The starting design is a 123-residue nanobody that lies across the helices and strands of its target, a NIPSNAP domain-containing protein from Pseudomonas. Every structure and outcome here is computed rather than measured, each effect coming from a comparison of predicted complexes.

Target sequence: MITCHVRYVIDPYQLTEFEAYAKAWLDIVERLGGTHHGYFLPSEGASNIAYCLFSFPSLADYESYRHIALTDPQSTALVESLVQKKFIVSYERSFLRPLLP

Starting design: EVQLLESGGGEVQPGGSLRLSCAASGFTLSRYEMSWYRQAPGKQREWVSTILTDGSTLYAESVKGRFTISRDNAKNTLYLQMSSLRAEDTAVYYCATEVDRNGVLVPGLQAYWGQGTLVTVKP

Numbering is sequential along each chain and follows no antibody scheme. The binder's E33 in CDR1 and E98 in CDR3 both form salt bridges with the target's R66 and R93. The binder's CDR3, from V104 to Q110, covers a largely nonpolar surface that includes target L70, V79 and Y91. Binder W47, L52 and L58 between them cover target L59 and F95, while binder Y37 hydrogen-bonds to target E63. Each mutant is made from the running best, initially this design, and compared with it.

Swap in E33T/P107K and the nanobody ends up a far weaker predicted binder. Threonine lacks the charge that pairs with target R66 and R93, and lysine puts a charge where the CDR3 proline rests against target Y8, I88 and Y91. The mutant has no reliable placement on the target, and this pair alone cannot show which swap is responsible. Neither is kept.

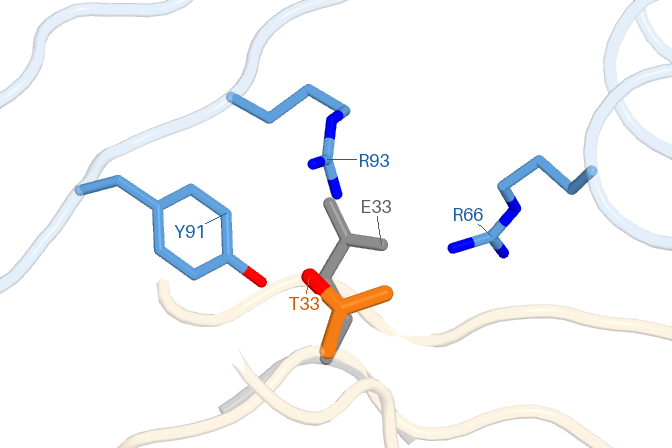
E33T with target R66, Y91 and R93, the mutant laid onto the earlier design's pose, with the old side chain gray, the new one orange and target residues blue. Dashes in these pictures mark polar contacts in a single prediction; the discussion ignores those that don't recur across predictions.

The thing to know about L58Y is that it leaves the predicted interaction about where it was. This CDR2 position touches target L59 and F95 with either side chain, and binder T50 picks up a hydrogen bond to target E63. The site seems to accept a ring without rewarding it, so leucine stays.

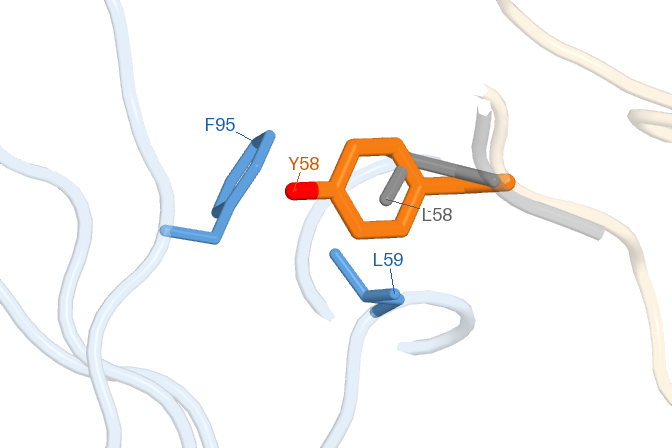
L58Y beside target L59 and F95.

The swap E98Q is predicted to be affinity-reducing. Glutamine has nearly the shape of glutamate but no charge. It loses the salt bridges to target R66 and R93 and only grazes target Y91, formerly a hydrogen-bond partner. A new backbone hydrogen bond from binder G108 to that tyrosine does not make up the difference, which suggests that the charge matters. Glutamate stays.

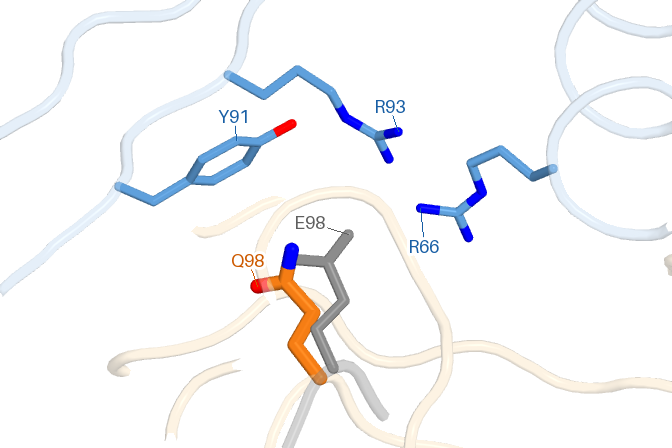
E98Q beside target R66, Y91 and R93.

As a result of L105F, predicted affinity toward the target is lost. The CDR3 leucine lies against the strand residues S90 and Y91 of the target. A bulkier ring may fit poorly there, but the mutant's placement is too uncertain for contacts to settle the matter. The swap is dropped.

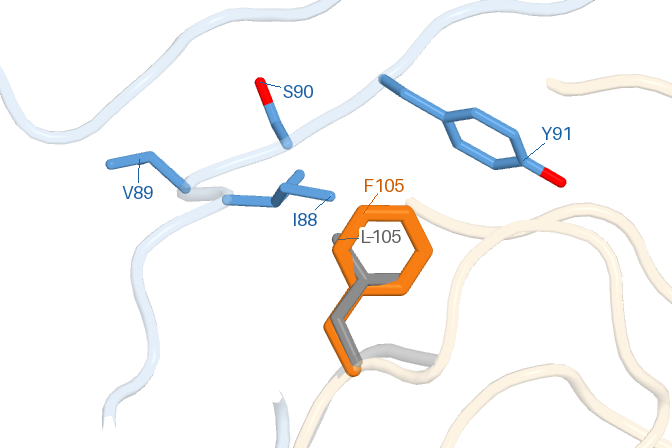
L105F with target I88, V89, S90 and Y91.

Swap in G108I and the nanobody is expected to bind much like the running best. This CDR3 position keeps its backbone hydrogen bond to target R66, and the new side chain reaches target W25 and Y65. Meanwhile binder P107 trades target I88 for L82. The added nonpolar contact brings no clear benefit, and glycine stays.

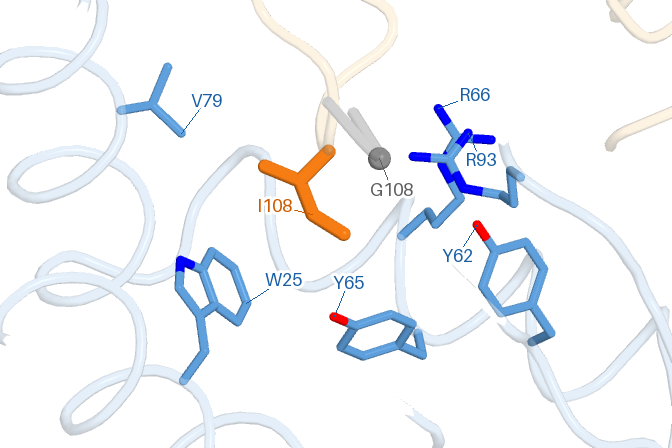
G108I among target W25, Y62, Y65, R66, V79 and R93.

The thing to know about D54N/L105P is that it strengthens the modelled interaction. Position 54 in CDR2 has no consistent target contact before or after. In CDR3, proline keeps the contact with target Y91 and gives up S90. Nearby contacts rearrange: binder Y32 meets target Y91, binder L109 reaches target W25, and binder D100 replaces V104 against target V83. Proline may steady a useful loop shape, though its effect cannot be separated from that of D54N. Both swaps enter the running best.

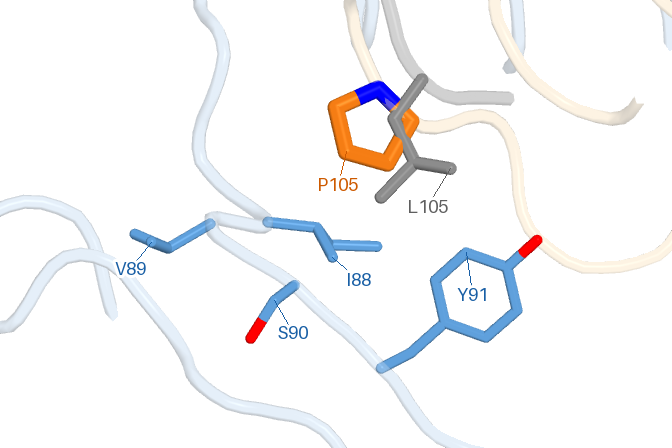
L105P with target I88, V89, S90 and Y91.

The swap E33K is computed to be strongly affinity-reducing. The glutamate pairs with target R66 and R93, although it also lies near the like charge of target E63. Lysine might suit that acid, but it would face both arginines, and repulsion from them is a likely reason that no dependable pose emerges. The swap is dropped.

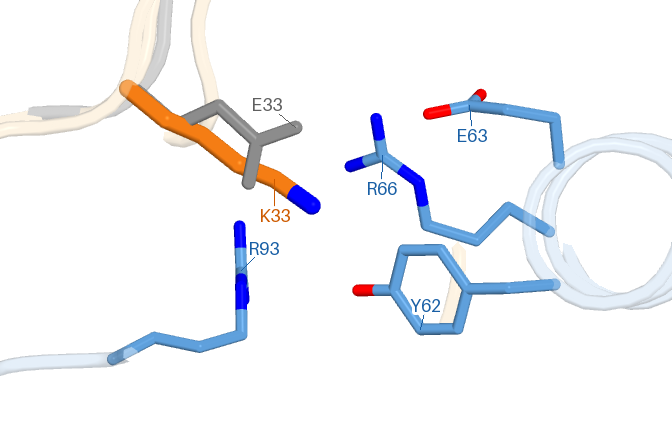
E33K with target Y62, E63, R66 and R93, the mutant laid onto the earlier design's pose.

As a result of P107K alone, a great deal of predicted affinity is lost. Proline nestles among target Y8, I88 and Y91, whereas lysine finds no lasting contact and the binder adopts a different pose. This nonpolar niche appears to suit a compact ring far better than a long, charged chain. Proline stays.

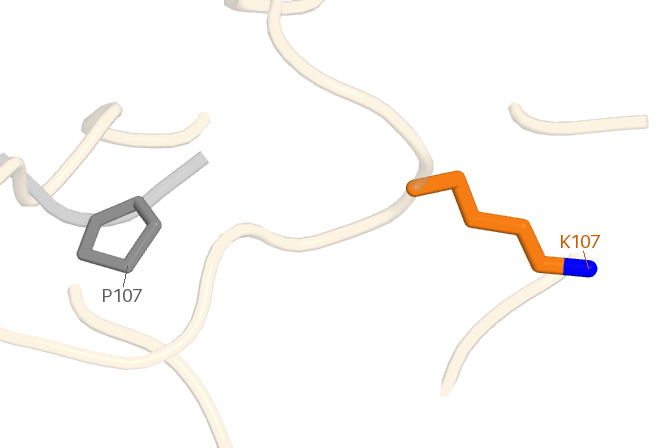
P107K with the old binder laid onto the new pose and no target residue near enough to draw.

Swap in L109F and the nanobody ends up a stronger predicted binder. The CDR3 leucine touches target W25, A69 and L70. Phenylalanine lets go of W25, keeps the other two and extends to target T76 and V79. Binder E33 also no longer sits close to target E63. The broad ring probably covers this helical surface more fully, and the mutant becomes the running best.

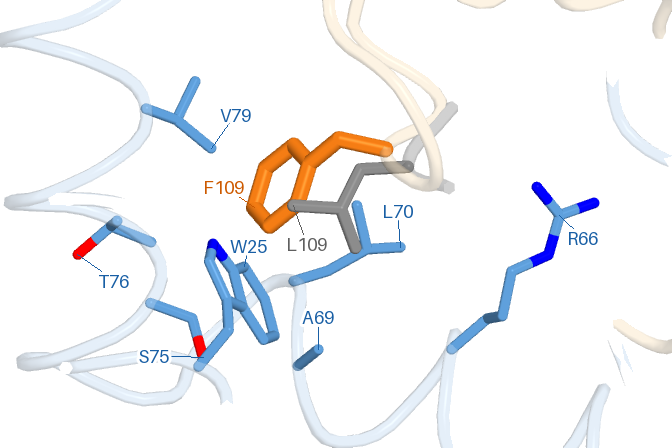
L109F among target W25, R66, A69, L70, S75, T76 and V79.

The thing to know about E33D is that it strengthens the predicted interaction. In the running best, glutamate lies against target R93 and forms a salt bridge with it. Aspartate, one methylene shorter, keeps the bridge while adding packing and a backbone hydrogen bond to target Y91. The shorter acid seems to let CDR1 settle against the strand without sacrificing charge. It is carried forward.

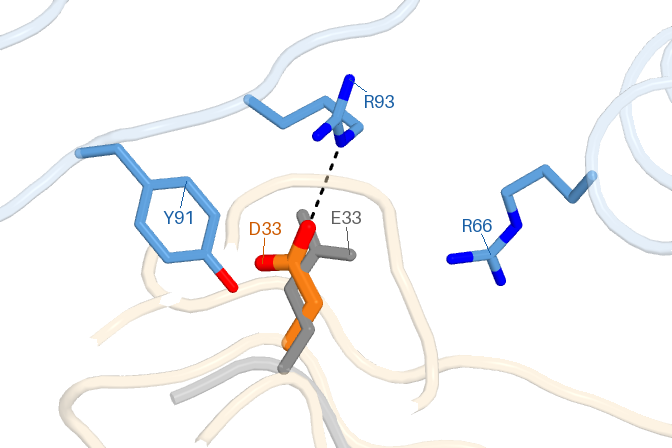
E33D beside target R66, Y91 and R93.

The swap T53K is predicted to be affinity-reducing. The CDR2 threonine only brushes target Y91, E92 and R93. Lysine makes a hydrogen bond to the backbone of target Y91, but binder D33 loses its own backbone bond to that residue. The exchange looks unfavorable, perhaps also because it brings a positive charge near target R93. Threonine stays.

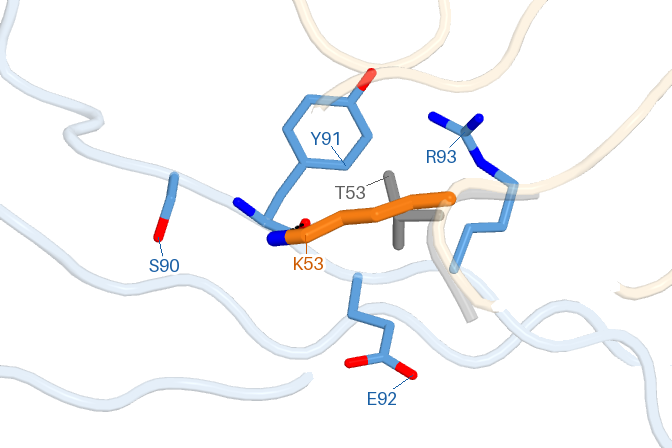
T53K with target S90, Y91, E92 and R93.

As a result of Y32A, predicted affinity toward the target is gained. At this stage the CDR1 tyrosine makes only glancing contact with target Y91, as does alanine, so direct contacts do not explain the gain. Elsewhere, binder N54, P105 and V106 gain contacts with target E92, Y91 and L82 respectively, while binder V104 leaves target V83. Removing the ring may let the neighboring loops seat better. This mutant becomes the running best.

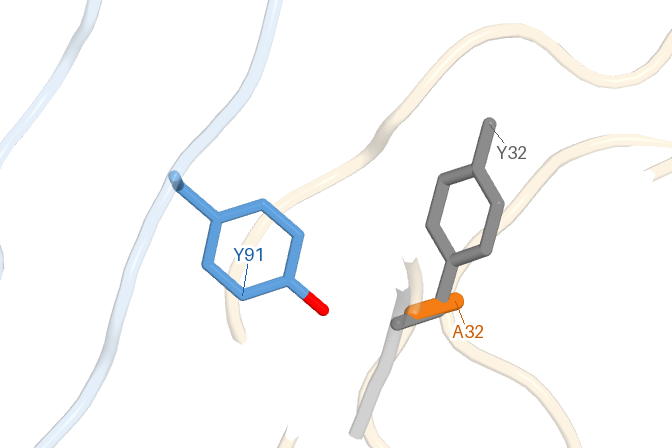
Y32A beside target Y91.

Swap in D33E and the nanobody ends up a weaker predicted binder. The restored glutamate bridges to both target R66 and R93, but it gives up the packing and backbone hydrogen bond at target Y91. Binder E98 also stops packing against that tyrosine. A close fit to the strand again seems to be worth more than extra ion pairing, and aspartate stays.

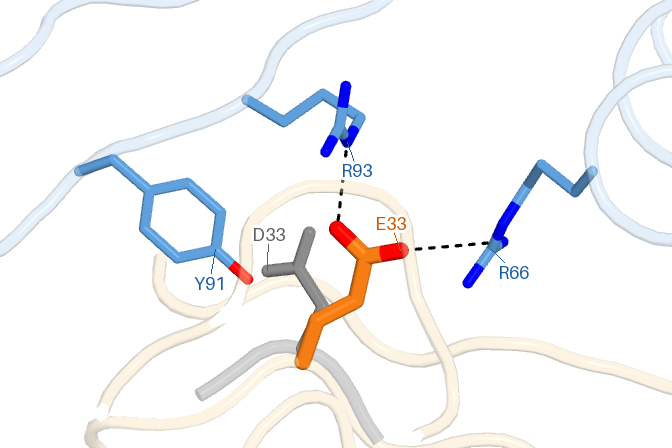
D33E beside target R66, Y91 and R93.

The thing to know about L58Y, tried on this newer background, is that it leaves the modelled interaction essentially unchanged. Tyrosine retains target L59 and F95 and adds a hydrogen bond to target E63. However, binder Y37 loses its bond to the same acid, and binder W47 comes away from target L59. Gains and losses appear to cancel, so leucine stays.

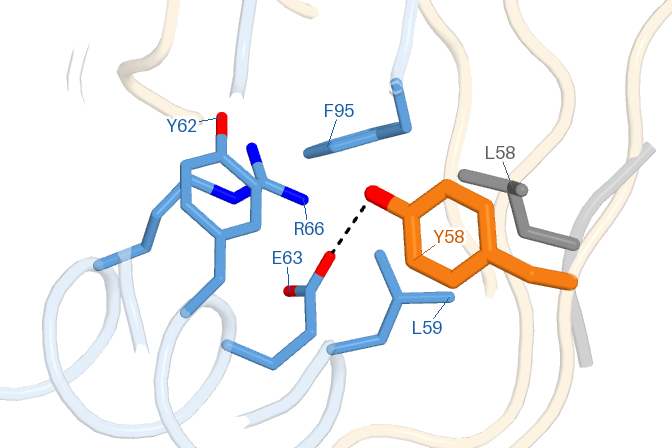
L58Y among target L59, Y62, E63, R66 and F95.

The swap P105S is computed to be affinity-reducing. Either residue touches target Y91, but with serine present, binder D33 loses both its packing and its backbone bond there. New salt bridges, from binder E98 to target R93 and from binder D100 to target K86, do not compensate. Proline's restricted backbone may support contacts beyond its own, and it is retained.

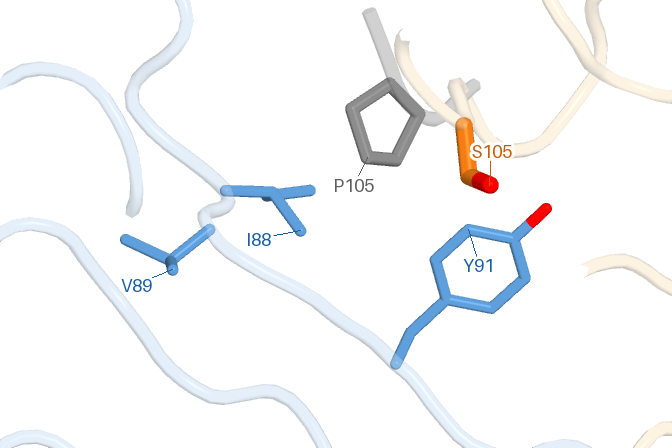
P105S with target I88, V89 and Y91.

As a result of V106A, predicted affinity is lost. The CDR3 valine presses against V79 and L82 on a target helix, which alanine can scarcely reach. The missing methyl groups probably leave this hydrophobic patch poorly covered. Valine stays.

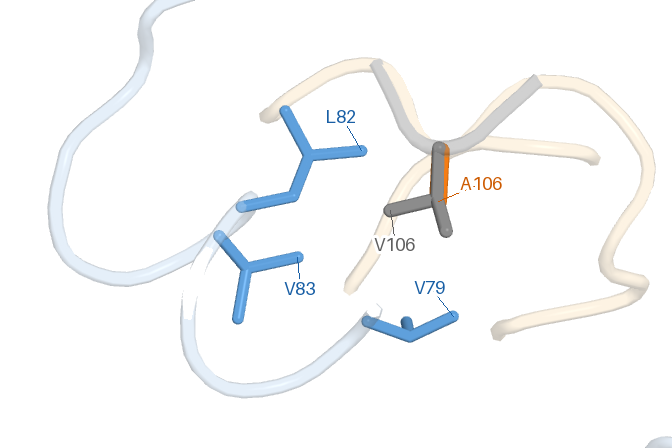
V106A beside target V79, L82 and V83.

Swap in N54Y/E98M and the nanobody is expected to bind far more weakly. At position 54, tyrosine touches target E92 just as asparagine does. At 98, methionine lies against target R66 and Y91 but cannot reproduce glutamate's salt bridge and hydrogen bond. The earlier E98Q result makes the lost acid a plausible cause, though N54Y may contribute. Both swaps are dropped.

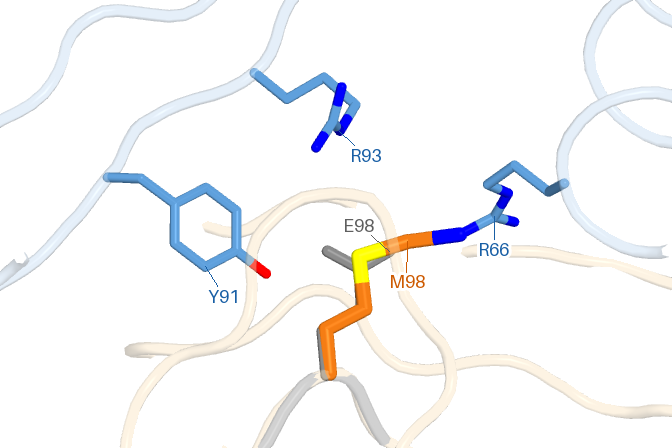
E98M beside target R66, Y91 and R93.

The thing to know about S35T/D100F is that it greatly weakens the predicted interaction. In CDR1, serine's faint contact with target R66 disappears with threonine. In CDR3, phenylalanine touches target V83, as aspartate does. These small contact changes do not explain so large a loss, and neither swap is tested alone. The running best stands.

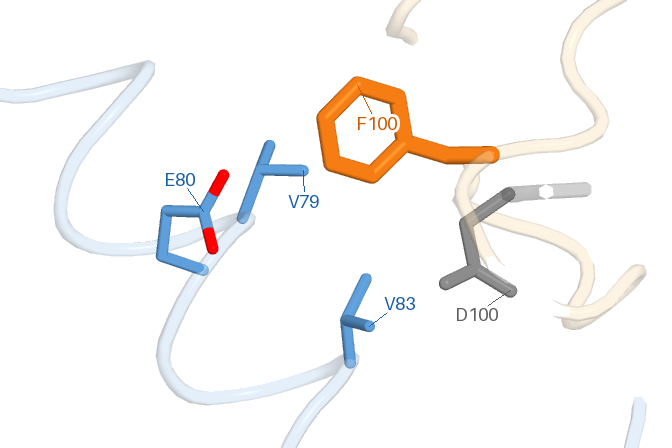
D100F beside target V79, E80 and V83.

The best design overall carries Y32A/E33D/D54N/L105P/L109F. It is predicted to bind far better than the starting design, and its interface is modelled with confidence.

Final design: EVQLLESGGGEVQPGGSLRLSCAASGFTLSRADMSWYRQAPGKQREWVSTILTNGSTLYAESVKGRFTISRDNAKNTLYLQMSSLRAEDTAVYYCATEVDRNGVPVPGFQAYWGQGTLVTVKP

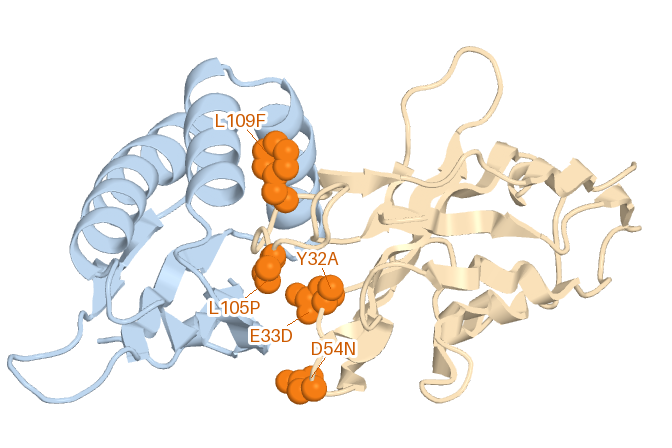
The whole final complex, with the target pale blue, the binder pale orange and the side chains that differ from the start as orange spheres.

Against this target, the predictions favor a binder that offers acids to the arginines and fits closely around target Y91. Binder position 33 does best as aspartate, pairing with target R93 while lying against the tyrosine. Position 98 does best as glutamate, pairing with target R66 and hydrogen-bonding to the same tyrosine. Further along CDR3, the predictions favor nonpolar side chains of particular shapes: proline at 105 beside target Y91, valine at 106 on target V79 and L82, proline at 107 among target Y8, I88 and Y91, and phenylalanine at 109 across target A69, L70, T76 and V79. Alanine is preferred to tyrosine at binder position 32. The framework residues Y37, R45 and W47 also contact the target, though no swap tests them.

The predictions disfavor reversing the charge at binder position 33, removing it at 98, placing lysine at 53 or 107, shortening 106, and putting phenylalanine or serine at 105. The pair S35T/D100F also fares poorly. Tyrosine at 58 and isoleucine at 108 are tolerated without clear gain, so a new contact is best judged together with whatever it displaces.